Antibody side chains at the helical surface of a WXG100 protein

The target is a WXG100 family type VII secretion target from Chloroflexota: MPVSRFDYDAMLVIARRIEQYSAELEAYLEQVQASARGLEARCRSPFVEALQVRSGEWIQGGQELARSLKALGSDLARIVEAQRAAEEREGARFAQLPE

The starting antibody Fv, with heavy (H:) and light (L:) chains each numbered sequentially, is: VH: EVQLVESGGGLIQPGGSLRLSCAASGFTLSDYSMSWVRQAPGKGLEWVSVIFPTGITKYADSVKGRFTISRDNSKNTLYLQMSSLRAEDTAVYYCARGFAFEFEYWGQGTMVTVSS VL: DIQMTQSPFTLSASVGDRVTITCRASQSIGNDLNWYQQKPGKAPKLLIYAVTNLVSGVPSRFSGSESGTDFTLTISSLQPEDFATYYCQQHYLLLATFGQGTKVEIK

Predicted complex (target, then binder):
Amino acid sequence: MPVSRFDYDAMLVIARRIEQYSAELEAYLEQVQASARGLEARCRSPFVEALQVRSGEWIQGGQELARSLKALGSDLARIVEAQRAAEEREGARFAQLPE
Amino acid sequence: EVQLVESGGGLIQPGGSLRLSCAASGFTLSDYSMSWVRQAPGKGLEWVSVIFPTGITKYADSVKGRFTISRDNSKNTLYLQMSSLRAEDTAVYYCARGFAFEFEYWGQGTMVTVSS
Amino acid sequence: DIQMTQSPFTLSASVGDRVTITCRASQSIGNDLNWYQQKPGKAPKLLIYAVTNLVSGVPSRFSGSESGTDFTLTISSLQPEDFATYYCQQHYLLLATFGQGTKVEIK
């Protein structure tokens, strides 16, 4: 019906990309954790203990960011689908209207 | 047009090695998460491995340490190097493209049979 | 390990029936749940991702829902092309697991 409607498919791709970035961030954080465990297994010192506390704080912050990105992508996808459905309902109503 | 074509399946003895290939066309392989998913004859689907755009990999416990997923971006091709093959690895192997684990595009599969 | 218990294993139905397939996760998985359709000799086809989101081109008679750790695929009015095997798939914490599958057959 409208000539210049939103590109819902492109918007959904963006939403799914955001969720993909969340998954990649989680995967990277797992690698950081594995590296930290490897260092602790090789060396116990006040420096390594301090490093593990700081890296633990960074991993927790990163996990919160990953959860926020996942929620943003999911919410965007839901909003886009709801907007598409609303537009399709209005199009059907127009097809039934007198000129 | 997105296409995925697997090859390299065949008959192999237990303990043997085999490399599967998945040629991708219509998209840049490294922009997506690529997975291998297998299906034993008459059985359900089993996810095997993923490689993310960053190059980070993950594996199912059943294949960890025996299988290696990789890609060659210059050939737009995904690989699965399988070693220490067992009878329970007998399956049709699919490559699949997703943004993460939403496998929207699949190849037709290649059959791997591990038998004495 | 997260286990997906899919039920029923086999379901007999007639064209026009409302069909419900359930997957139960062994723990909370958020919205990391997809549904696939597979016909004999073919690769699977993604129907629904993130519990409720229909893939473009999938008929609106397909819908997904959740209650706690129970996930449901519903076909509101079964069509002849819907006779197939259906799989749920979780991907919580970057590891994927499929349910055992539900074969929908002609009654």

Every structure and every effect on binding described here comes from computer prediction, not from measurement.

1. We begin with tryptophan in place of L:Ala50, in CDR-L2. The swap is predicted to improve binding. Alanine makes no lasting contact, whereas tryptophan lies against Ala15, Arg16, Glu19, Gly73, Ser74 and Ala77 and hydrogen bonds to Glu19. (Residues without a prefix are the target's.) Small helical residues probably leave a hollow that the broad ring can fill. Although L:Asp32 now sits near the like-charged Glu19, this becomes the working design.

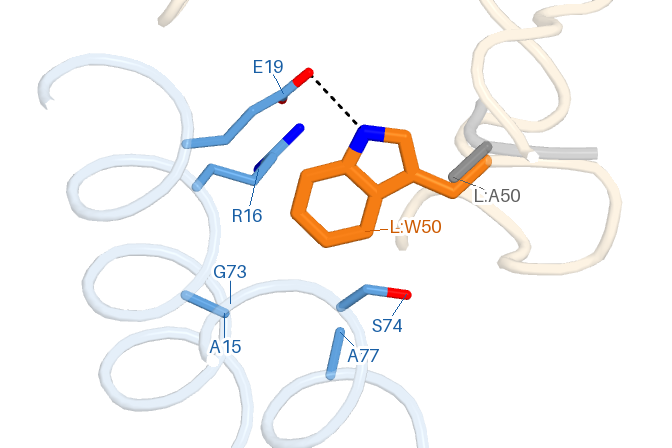
Tryptophan (orange) in place of L:Ala50 (gray), with the target's Ala15, Arg16, Glu19, Gly73, Ser74 and Ala77 in blue. These views use one predicted model apiece and draw its polar contacts as dashes; the description keeps to bonds found in a majority of the models.

2. In the same loop, we try leucine in place of L:Asn53, and it comes out ahead in the prediction. Asparagine only grazes Ala77 and Glu81, while leucine rests against both. A nonpolar side chain plausibly suits the alanine methyl and the carbon stem of the glutamate. H:Phe99 loses its contacts with Gln20, and L:Asn31 its hydrogen bond to Ser74, but the leucine joins the working design.

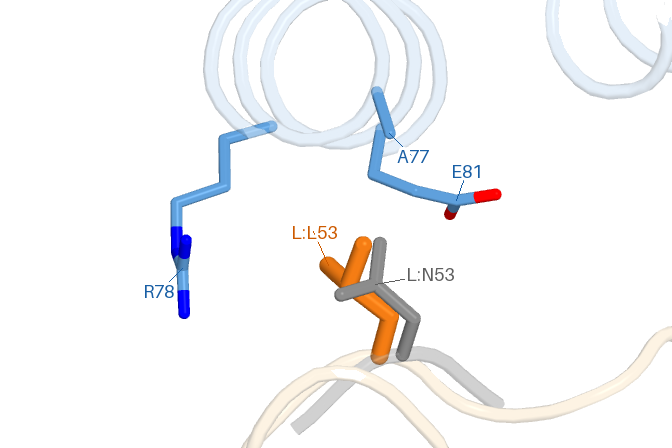
Leucine in place of L:Asn53, beside Ala77, Arg78 and Glu81.

3. Next is lysine in place of H:Ala100, in CDR-H3. This is predicted to be severely damaging. The alanine sits against Glu19, so a positive charge might seem a natural partner. Instead, the antibody is modelled in a different pose, with the lysine forming a salt bridge to Glu40 and hydrogen bonds to Glu49 and Gln52. The likely reading is that the original site has no room for so long a side chain. We keep alanine.

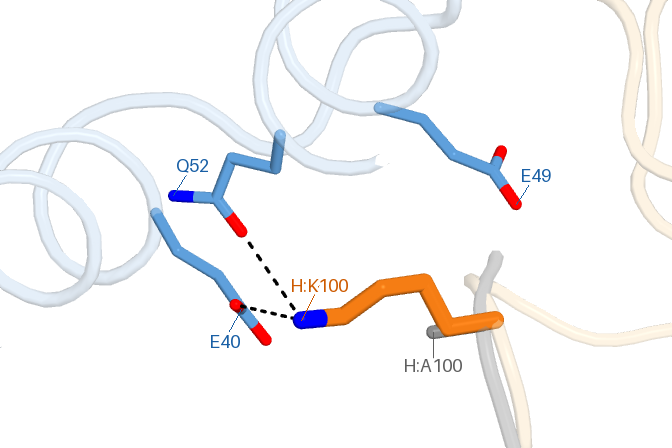
Lysine in place of H:Ala100, near Glu40, Glu49 and Gln52, with the old binder laid onto the new pose.

4. In CDR-L3, phenylalanine in place of L:Leu94 is expected to enhance affinity. Leucine touches Ala23, Glu26 and Ala27. The ring gives up Ala27 but adds Ser22 and reaches Ala66, Arg67 and Lys70, apparently spanning neighbouring helices. Elsewhere, H:Lys58 gains a salt bridge to Glu26, H:Glu102 gains one to Arg16, and the H:Thr57 backbone hydrogen bonds to Gln31. The working design now carries L:Trp50, L:Leu53 and L:Phe94.

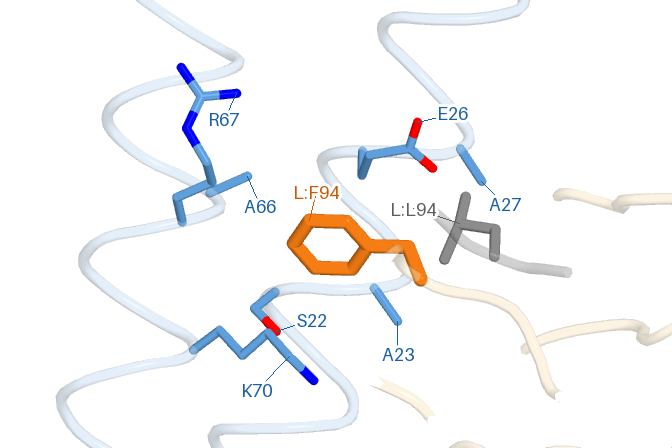
Phenylalanine in place of L:Leu94, among Ser22, Ala23, Glu26, Ala27, Ala66, Arg67 and Lys70.

5. Turning to CDR-H2, we put glutamine in place of H:Lys58. The design is inferior by the score. Lysine forms salt bridges with Glu26 and Glu30, while glutamine only leans on Ala27 and hydrogen bonds to its backbone. A neutral amide probably cannot stand in for a positive charge beside this acidic patch. The hydrogen bond from L:His91 to Lys70 also disappears, and we retain lysine.

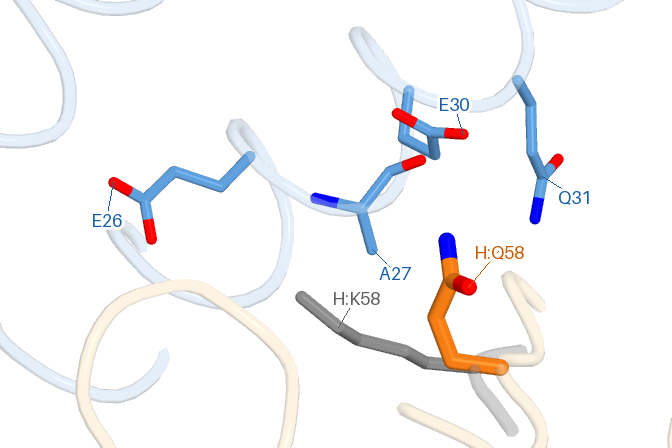
Glutamine in place of H:Lys58, near Glu26, Ala27, Glu30 and Gln31.

6. Valine in place of H:Ile56, also in CDR-H2, is predicted to be tolerated, with little change either way. Isoleucine covers Ala27, Tyr28 and Gln31. Valine, a carbon shorter, keeps Ala27 and Tyr28, which suggests that reaching Gln31 matters little. The H:Glu102 salt bridge to Arg16 also drops out without evident cost. With nothing gained, isoleucine stays.

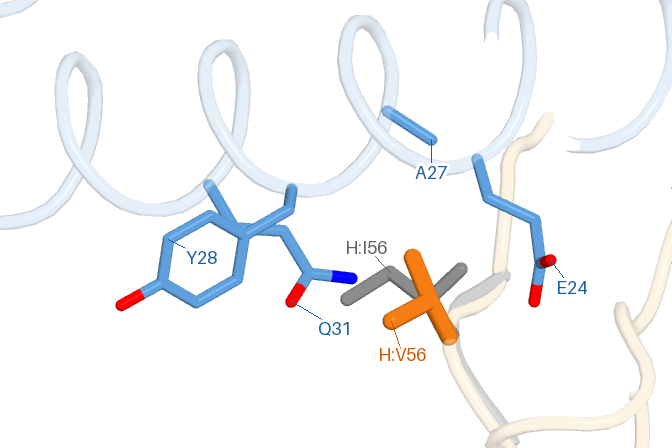
Valine in place of H:Ile56, beside Glu24, Ala27, Tyr28 and Gln31.

7. Now consider aspartate in place of H:Ser33, in CDR-H1. It is predicted to impair binding. Serine hardly meets Gln20, whereas aspartate presses against it and makes a hydrogen bond. However, H:Pro53 loses Gln20 and H:Phe99 loses Val13. One possibility is that the new bond cannot repay the cost of taking a carboxylate out of water near a helix that already carries Glu19 and Glu24. Serine remains.

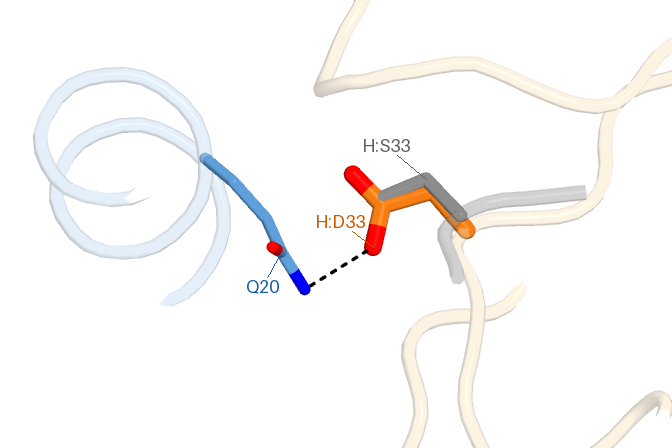
Aspartate in place of H:Ser33, next to Gln20.

8. Back in CDR-L3, methionine in place of L:Phe94 comes out behind in the prediction. It lies along Ala23, Glu26, Ala27 and Glu30, much as leucine did, and gives up the ring's contacts with Ser22, Ala66, Arg67 and Lys70. The links from H:Thr57 to Gln31, H:Lys58 to Glu26 and L:His91 to Lys70 go too. Both aliphatic residues trail phenylalanine, so the ring's shape seems to matter beyond simple hydrophobicity. We keep it.

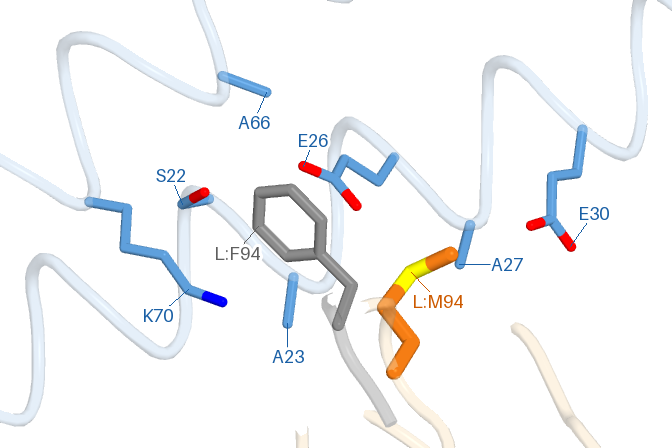
Methionine in place of L:Phe94, with Ser22, Ala23, Glu26, Ala27, Glu30, Ala66 and Lys70.

9. With histidine in place of H:Phe52, in CDR-H2, predicted binding is about the same. Phenylalanine rests on Ala23, Glu24 and Ala27, and the smaller, more polar ring keeps only Glu24. New hydrogen bonds to Gln20, from H:Ser33 and the H:Phe99 backbone, may compensate, although H:Thr57 and H:Glu102 lose their polar links. The working design is unchanged.

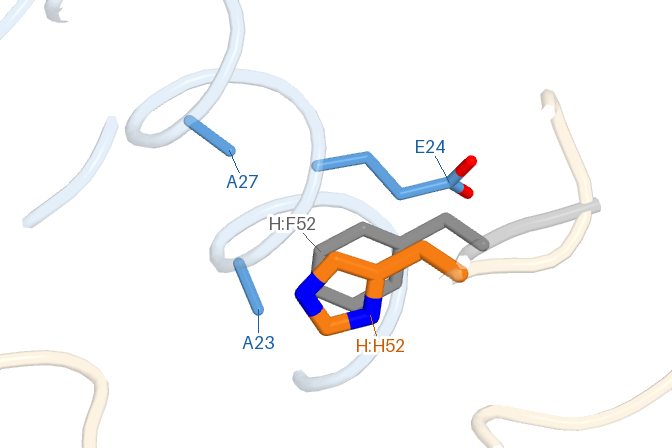
Histidine in place of H:Phe52, facing Ala23, Glu24 and Ala27.

10. At the same position, tyrosine in place of H:Phe52 is predicted to be neutral. It covers Ala23, Glu24 and Ala27 just as phenylalanine does, and its hydroxyl finds no hydrogen bond on the target. This spot appears to accept different aromatic rings without much preference. Phenylalanine stays.

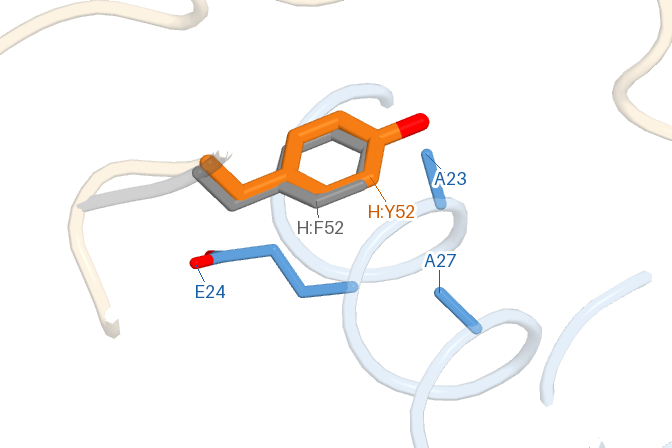
Tyrosine in place of H:Phe52, against Ala23, Glu24 and Ala27.

11. Moving to CDR-L1, we test leucine in place of L:Asn31. Affinity is expected to hold steady. Asparagine lies against Arg78, and leucine adds Ser74, while H:Lys58 loses its salt bridge to Glu30. The same kind of swap helped in design 2, so the value of a nonpolar side chain evidently depends on where it lands. We do not adopt it here.

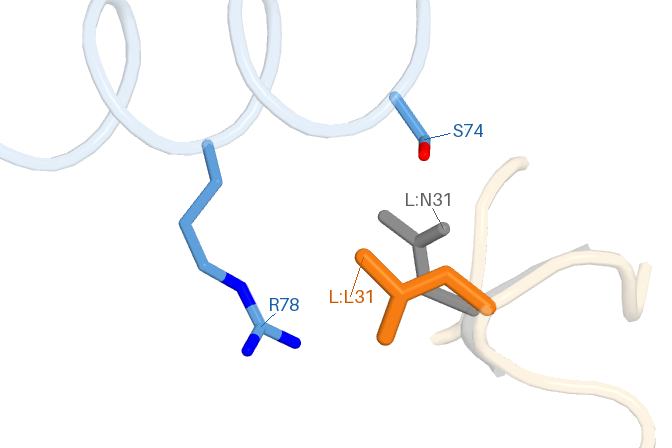
Leucine in place of L:Asn31, beside Ser74 and Arg78.

12. Alanine in place of L:Asn31 is level with the working design by the score. Where asparagine rests on Arg78, the methyl merely brushes it and Ser74. L:Asp32 settles against Lys70, and the heavy chain's salt bridges from H:Lys58 to Glu30 and H:Glu102 to Arg16 lapse. Since asparagine, leucine and alanine fare alike, this side chain probably contributes little. Asparagine is retained.

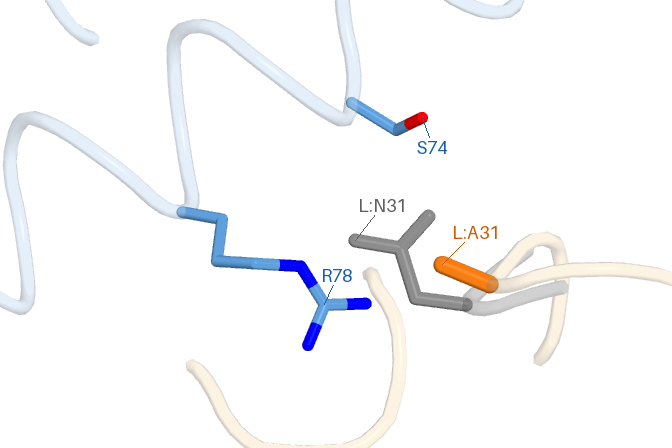
Alanine in place of L:Asn31, near Ser74 and Arg78.

13. Returning to CDR-H2, methionine in place of H:Ile56 makes no appreciable difference to predicted binding. It touches Ala27, Tyr28 and Gln31, as isoleucine does, while a few polar contacts come and go elsewhere. Taken with valine, this suggests that nonpolar cover over Ala27 and Tyr28 is enough, whether branched or flexible. We stay with isoleucine.

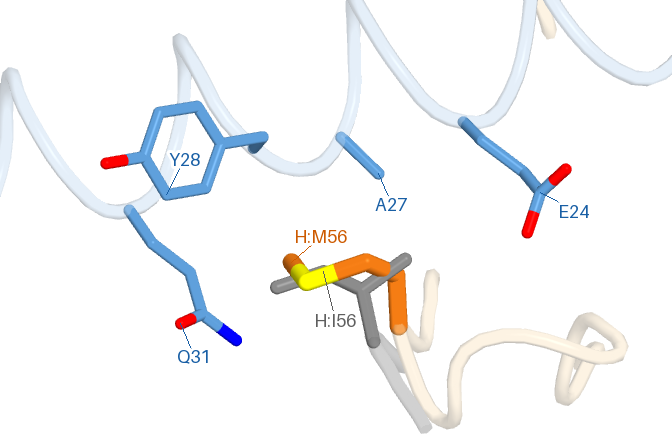
Methionine in place of H:Ile56, with Glu24, Ala27, Tyr28 and Gln31.

14. In CDR-H1, serine in place of H:Tyr32 is predicted to be tolerated, without gain. In the working design, tyrosine only skims Arg17 and Gln20, and serine makes no persistent contact. The backbone hydrogen bond from H:Asp31 to Arg17 is lost, while H:Ser33 gains one to Gln20. A ring so lightly engaged seems dispensable, but the swap is not carried forward.

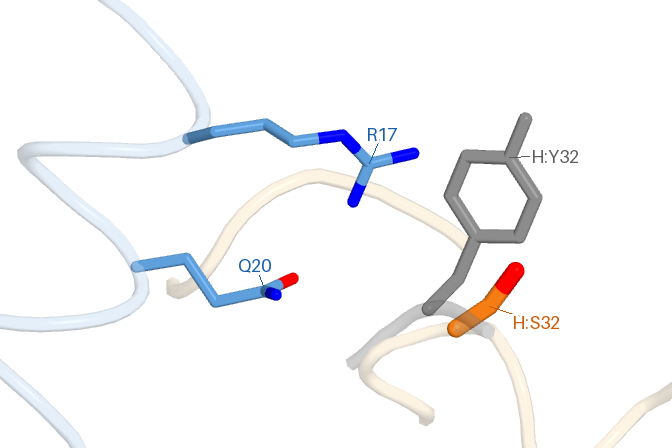
Serine in place of H:Tyr32, near Arg17 and Gln20.

15. In CDR-L3, we put arginine in place of L:Tyr92. The prediction scarcely moves. Both side chains make only glancing contact with Lys70, probably too little for either the ring or the like charge to matter. Tyrosine stays.

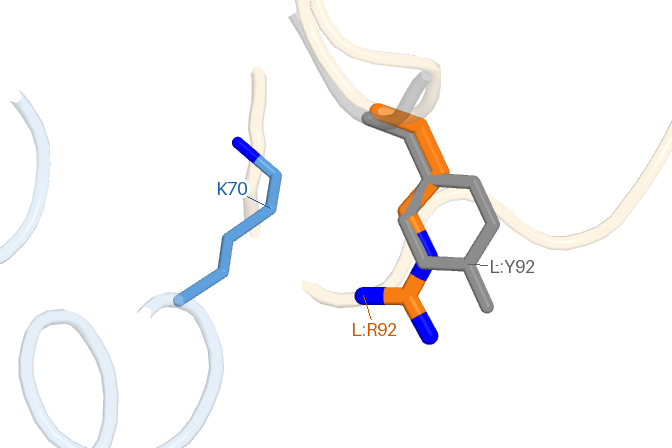
Arginine in place of L:Tyr92, next to Lys70.

The best design overall is design 4, which combines L:Trp50, L:Leu53 and L:Phe94. It comes out far ahead of the start in the prediction, and its interface is modelled with confidence.

Its sequence is: VH: EVQLVESGGGLIQPGGSLRLSCAASGFTLSDYSMSWVRQAPGKGLEWVSVIFPTGITKYADSVKGRFTISRDNSKNTLYLQMSSLRAEDTAVYYCARGFAFEFEYWGQGTMVTVSS VL: DIQMTQSPFTLSASVGDRVTITCRASQSIGNDLNWYQQKPGKAPKLLIYWVTLLVSGVPSRFSGSESGTDFTLTISSLQPEDFATYYCQQHYLFLATFGQGTKVEIK

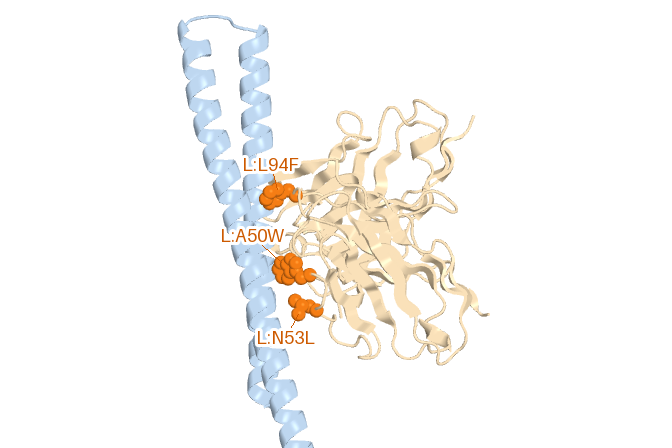
The final complex, with the target in pale blue, the antibody in pale orange and the changed side chains as orange spheres.

So what does this target want? The predictions favor large rings where they can span neighbouring helices: tryptophan at L:50, between Ala15 and Gly73, and phenylalanine at L:94, between Ala23 and Ala66. They also favor a nonpolar side chain at L:53, near Glu81, and a positive charge at H:58, facing Glu26 and Glu30.

Other modelled contacts were never tested by swaps. H:Phe99 covers Val13, Arg16 and Arg17, H:Thr54 hydrogen bonds to Glu24, H:Glu104 pairs with Arg16, and L:Asp32 and L:His91 engage Lys70. There is latitude among the rings tried at H:52 and the nonpolar residues tried at H:56, and little sensitivity at H:32, L:31 and L:92.

The predictions argue against aspartate at H:33, a neutral amide at H:58, aliphatic replacements for the ring at L:94 and, most strongly, lysine at H:100, where small alanine preserves the pose.